The target is a cysteine-rich secretory protein family member from Paracoccaceae. Its site spans loops, strands and neighbouring helices, and the binder is an antibody Fv. All structures and binding effects here are computed, not measured at the bench.

Target: MLKQVLAGIFVAAMSLGATSVDANSARDVAQLTNTYRANHGLPPLKVSSLLERVAAKHGKDMYRHGYFSHKGSDGSRVSQRARRSGYRYCYIAENIAMGHRSPNEVLKGWINSRPHRKTLLTKNAAEIGVIREKGDIWVMVVGQPGC

Starting binder: VH: QVQLVQSGAEVKKPGSSVKVSCKASGGNIFEYPISWVRQAPGQGLEWMGWIDPSLFGFNYAQKFQGRVIITADESSNTAYMELNSLKSEDTAVYYCAKGANLYSDDGGYSTNFVLSIWGQGTMVTVSS VL: DIVLTQTPLSLPVSLGDQASISCRSSQSLLYGRRYNGLHWYLQKPGQSPKLLIYKVSNRFSGVPDRFSGSGSGTDFTLKISRVEAEDLGVYFCSQDGRLFRVTFGAGTKLELK

H: and L: mark heavy- and light-chain residues, numbered sequentially along each chain. Unprefixed residues are the target's.

What happens with H:Gly57→Glu and L:Phe100→Leu? The CDR-H2 glycine grazes Phe68 and Met98, while the CDR-L3 phenylalanine rests against both, plus Gly66, Tyr67 and Ile137. The variant is far inferior to the starting design by the score and has no reliable pose. Leucine may underfill this hydrophobic patch, or glutamate may crowd it.

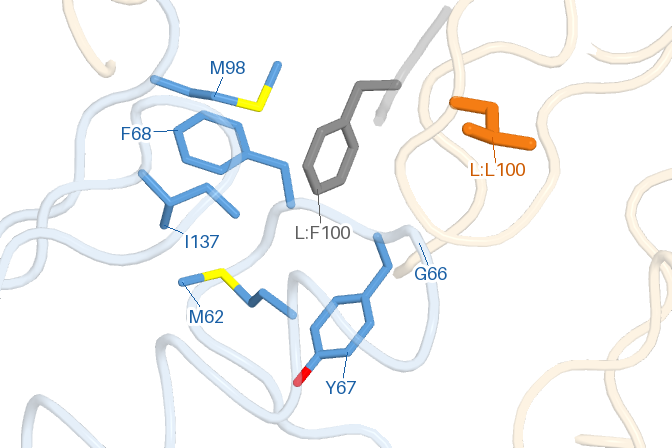
L:Phe100→Leu is overlaid on the earlier pose near Tyr67, Phe68 and Met98, with old side chains gray, new ones orange and target residues blue. The close-ups each come from a single predicted structure, whose polar contacts are dashed; only those that persist from model to model count as bonds in the text.

How do H:Trp50→Leu, H:Asn112→Tyr and L:Arg34→His fare? The tryptophan covers Phe68 and Met98, the asparagine hydrogen-bonds to Phe68's backbone, and the arginine meets Ser73. The predicted loss is large, and the model cannot place the binder confidently. Losing the broad indole ring may contribute.

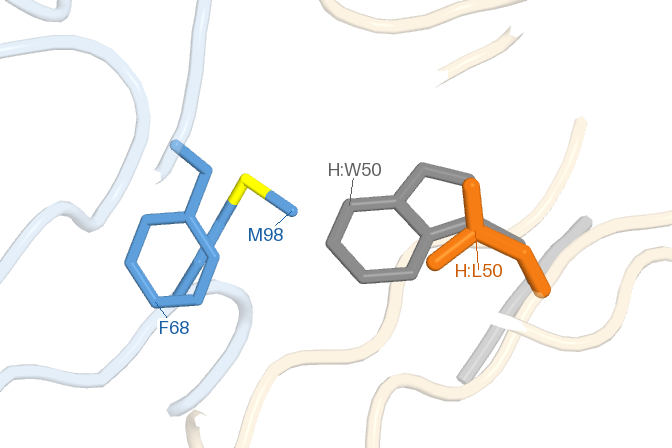
H:Trp50→Leu appears beside Phe68 and Met98.

What about H:Tyr103→Asp, H:Asn112→Ile and L:Tyr31→Leu? The original residues hydrogen-bond to Lys71, hydrogen-bond to Phe68's backbone and lean on Arg64, respectively. This variant comes out behind in the prediction, with an uncertain pose. Isoleucine's side chain cannot hydrogen-bond, but any of the replacements could be responsible.

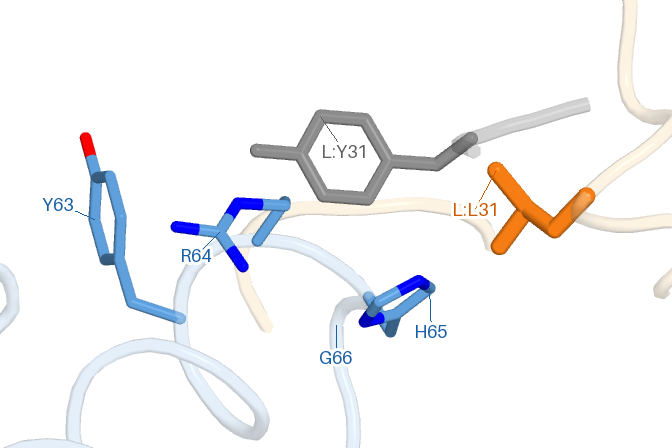
L:Tyr31→Leu is shown with Tyr63, Arg64, His65 and Gly66.

Where do H:Pro53→Ala, H:Phe58→Ser and L:Phe100→Glu lead? The proline has no lasting contact. H:Phe58 lies against Gly99 and His100 and pairs its backbone with Met98's, while L:Phe100 occupies the patch around Phe68. By the model, the variant is much less likely to bind, and no dependable pose emerges. Removing both rings and putting charge on a hydrophobic surface probably costs too much.

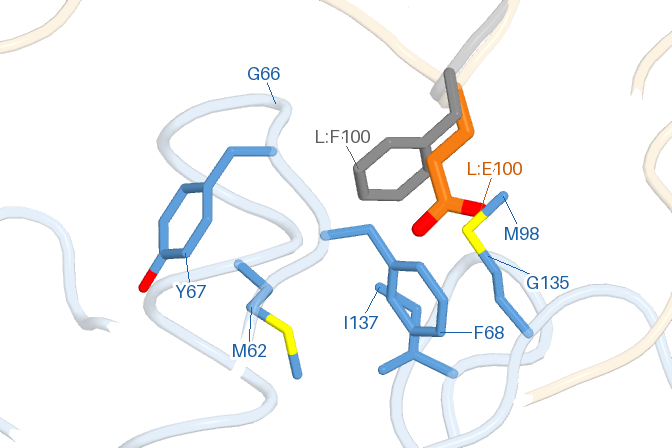
L:Phe100→Glu is overlaid on the earlier pose near Tyr67, Phe68, Met98 and Ile137.

What follows from H:Ser54→Lys, H:Tyr109→Thr and H:Ser110→Thr? H:Ser54 brushes His116. In CDR-H3, H:Tyr109 packs against Tyr67 and Ser73, and H:Ser110 grazes Tyr67. The combination is predicted to strengthen binding and becomes the current lead. The lysine still brushes His116, H:Thr109 only skims Ser73, and H:Thr110 has no steady partner. These contacts do not explain the gain, though β-branched threonines might favor a useful loop shape.

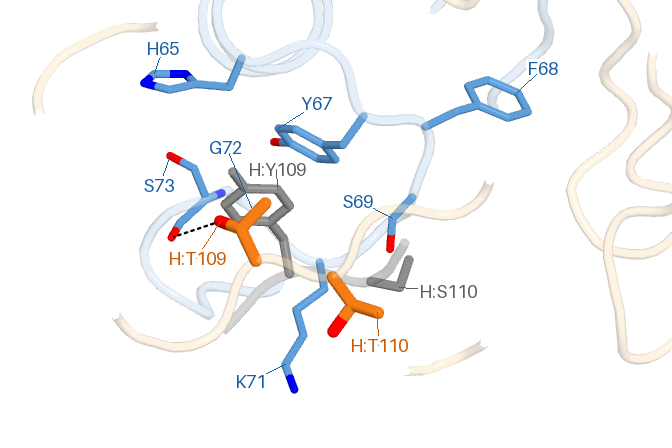
H:Tyr109→Thr and H:Ser110→Thr appear near Tyr67, Ser69 and Ser73.

How does the current lead respond to H:Leu55→Val and H:Phe113→Ile? The leucine nestles against Phe68 and Ile96, and the phenylalanine just reaches Gly66. The variant falls far behind in the prediction, without a trustworthy pose. Valine, shorter and branched nearer the backbone, may fit this hydrophobic spot poorly.

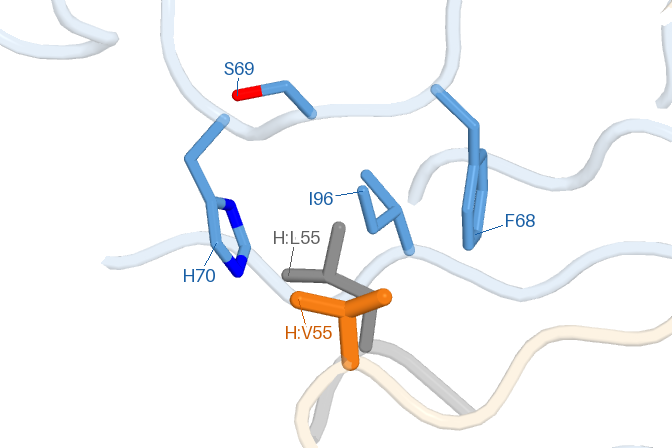
H:Leu55→Val is shown near Phe68 and Ile96.

What do H:Leu55→Ile, H:Phe56→Gln and H:Gly57→Leu do? H:Leu55 contacts Phe68 and Ile96, and H:Gly57 grazes Phe68 and Met98. H:Phe56 packs against Ala97, His100, Gly109 and Trp110 and bonds backbone to backbone with Met98. The result is inferior by the score. The binder docks differently, with the isoleucine on Lys108 and Ile111, the glutamine skimming Tyr36, Asn39 and His40, and the leucine on Tyr36. The altered CDR-H2 apparently no longer matches its original surface.

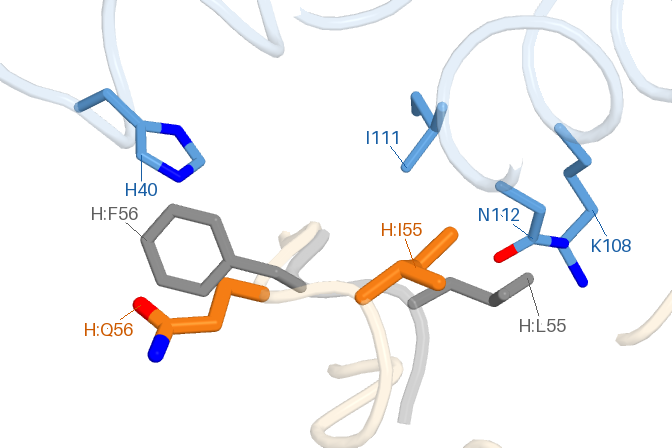
H:Phe56→Gln and H:Leu55→Ile appear near His40, Lys108 and Ile111, with the old binder overlaid on the new pose.

What is the effect of H:Trp50→Asp, L:Tyr35→Arg and L:Leu99→Phe? The tryptophan sits at the Phe68–Met98 patch, the tyrosine has no steady contact, and the leucine rests on Tyr63. They are predicted to weaken binding sharply, leaving the pose unresolved. Aspartate is a poor stand-in for a large ring beside methionine, although phenylalanine might also crowd Tyr63.

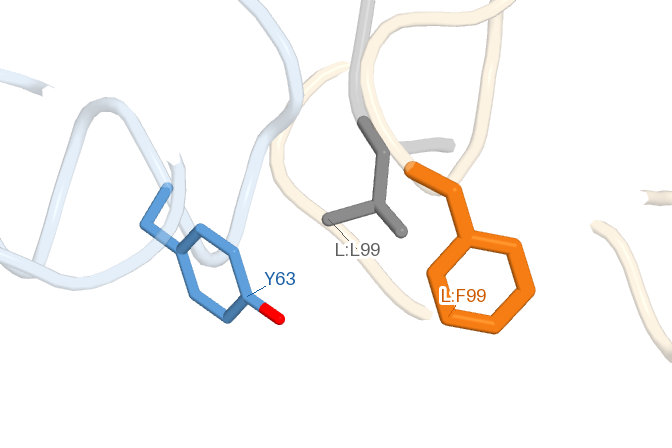
L:Leu99→Phe is overlaid on the earlier pose beside Tyr63.

How do H:Phe56→Val and L:Asn36→Thr compare? The phenylalanine contacts Ala97, His100, Gly109, Trp110 and Met98's backbone, while the asparagine has no regular partner. This variant comes out ahead in the prediction and is now the current lead. Valine keeps the backbone bond and most of the packing, trading His100 for His116, and the threonine stays off the target. H:Leu55's contact with Ile96 and H:Asn112's bond to Phe68 disappear. A compact hydrophobic side chain may fit better here, though its effect is not isolated.

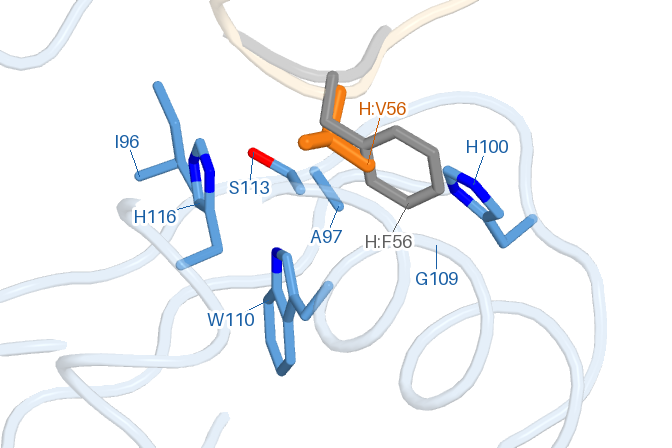
H:Phe56→Val is shown among Ala97, His100, Gly109, Trp110 and His116.

What comes of H:Phe58→Pro and L:Arg98→Thr? The phenylalanine bonds to Met98's backbone and covers Gly99 and His100, and the arginine hydrogen-bonds to the backbones of Tyr63 and Arg64. A large predicted loss follows, with no convincing pose. Proline lacks both an aromatic ring and a backbone NH, so it could disrupt the packing and the pairing with Met98.

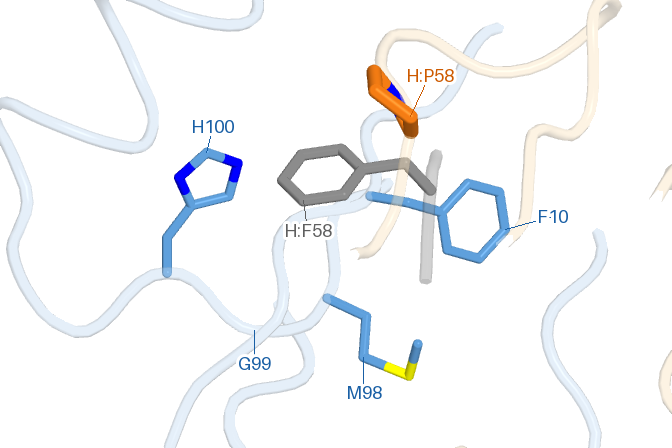
H:Phe58→Pro appears near Met98, Gly99 and His100.

How does the model rate H:Lys54→Asn, H:Leu55→Ile and H:Phe58→Leu? The lysine brushes His116, the leucine meets Phe68, and the phenylalanine lies along Met98 to His100. It finds the variant far less likely to bind and settles on no pose. The replacements at H:55 and H:58 remain hydrophobic, which suggests that shape matters too.

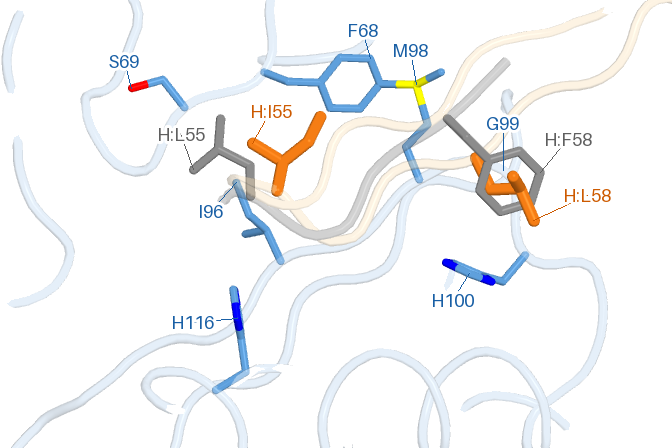
H:Leu55→Ile and H:Phe58→Leu are shown with Phe68, Met98, Gly99 and His100.

What changes with H:Phe58→Arg, L:Gly32→Phe and L:Arg33→Lys? H:Phe58 holds Met98, Gly99 and His100. In CDR-L1, the glycine grazes His65, and the arginine packs against His65 and bonds to Gly66's backbone. By the score, the variant is markedly inferior. Yet H:Arg58 keeps the old contacts and adds a salt bridge to Glu105, H:Val56 gains packing and a hydrogen bond with His100, and L:Phe32 presses on His65. L:Lys33 loses its grip, perhaps for lack of arginine's flat guanidinium group, but the contacts hardly explain so large a drop.

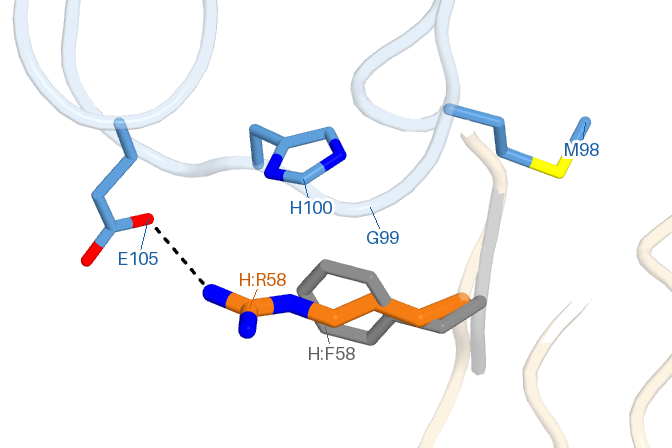
H:Phe58→Arg appears with Met98, Gly99, His100 and Glu105.

What results from H:Phe58→Tyr, H:Gly108→Ser and H:Thr111→Glu? The phenylalanine lines Met98 to His100, the glycine has no stable contact, and the threonine packs against Phe68 and hydrogen-bonds to its backbone. The outcome is a predicted loss. Tyrosine retains the contacts and adds a bond to Gly99's backbone, serine makes none, and glutamate lets go of Phe68. Losing that CDR-H3 anchor is a plausible cause.

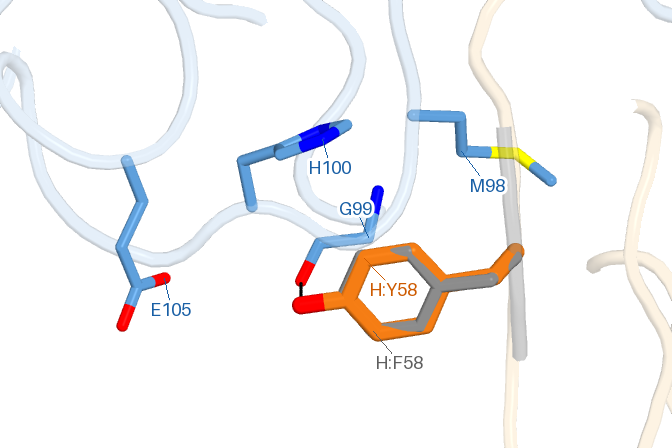
H:Phe58→Tyr is shown beside Met98, Gly99, His100 and Glu105.

How do H:Trp50→Leu, H:Gly107→His and L:Gly32→Leu perform? The tryptophan rests on Met98, and the glycines skim Lys71 and His65, respectively. They are predicted to weaken binding. H:Leu50 no longer reaches the target, H:His107 only brushes Lys71, Asp74 and Gly75, and L:Leu32 packs against His65. These peripheral contacts probably cannot make up for uncovering Met98.

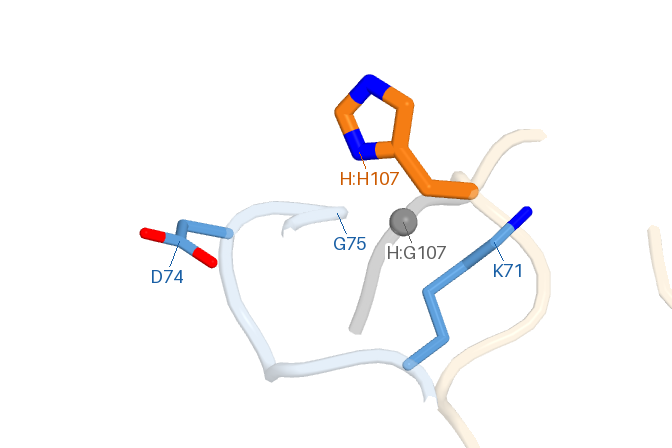
H:Gly107→His appears near Lys71, Asp74 and Gly75.

What happens with L:Leu30→Val, L:Tyr31→Glu and L:Arg98→Tyr? The leucine has no steady contact, the tyrosine grazes Arg64 and His65, and the arginine bonds to the backbones of Tyr63 and Arg64. The variant is superior by the score and becomes the current lead. None of the new residues holds the target, but H:Thr110 now packs against Ser69 and hydrogen-bonds to it. The benefit may be indirect, letting CDR-H3 settle. L:Arg98's bonds are evidently dispensable here, pointing toward proline as the problem in the earlier pair with L:Arg98→Thr.

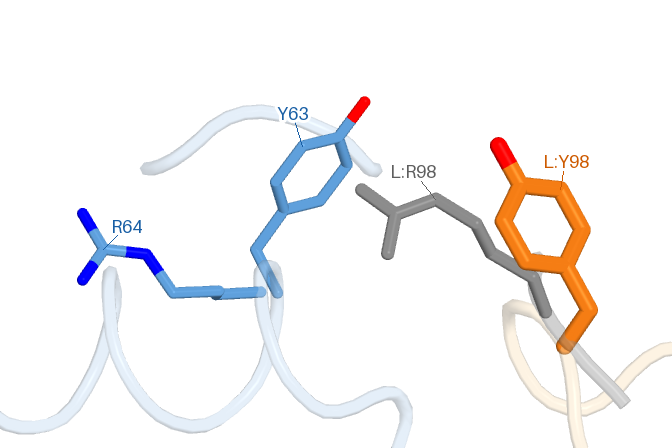
L:Arg98→Tyr is shown near Tyr63 and Arg64.

This variant is the best overall, far ahead of the start in the prediction and with a confidently modelled interface. It carries H:Lys54, H:Val56, H:Thr109, H:Thr110, L:Val30, L:Glu31, L:Thr36 and L:Tyr98.

Final binder: VH: QVQLVQSGAEVKKPGSSVKVSCKASGGNIFEYPISWVRQAPGQGLEWMGWIDPKLVGFNYAQKFQGRVIITADESSNTAYMELNSLKSEDTAVYYCAKGANLYSDDGGTTTNFVLSIWGQGTMVTVSS VL: DIVLTQTPLSLPVSLGDQASISCRSSQSLVEGRRYTGLHWYLQKPGQSPKLLIYKVSNRFSGVPDRFSGSGSGTDFTLKISRVEAEDLGVYFCSQDGYLFRVTFGAGTKLELK

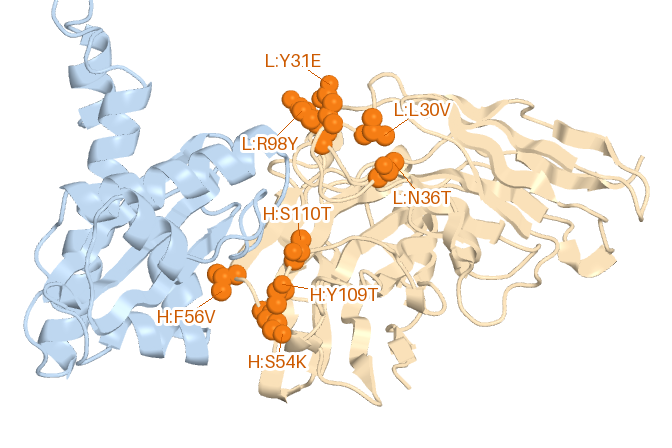
The final complex shows the target in pale blue, the binder in pale orange and side chains that differ from the start as orange spheres.

The predictions favor hydrophobic cover over Phe68 and Met98, supported by backbone pairing. Tryptophan at H:50 covers Met98, leucine at H:55 meets Phe68, phenylalanine at L:100 spans both, and leucine at L:99 rests on Tyr63. Compact valine at H:56 faces Gly109, Trp110 and His116, phenylalanine at H:58 lies over Gly99 and His100, and both pair with Met98's backbone. Small, polar threonines at H:109 to H:111 supply hydrogen bonds to Ser69 and Phe68.

Because replacements came in groups, individual preferences remain inferences. The predictions argue against shrinking or charging H:Trp50 and L:Phe100, β-branching at H:55, enlarging H:Gly57 or L:Gly32, and replacing H:Phe58 or H:Thr111. They favor preserving this core over adding contacts at its rim.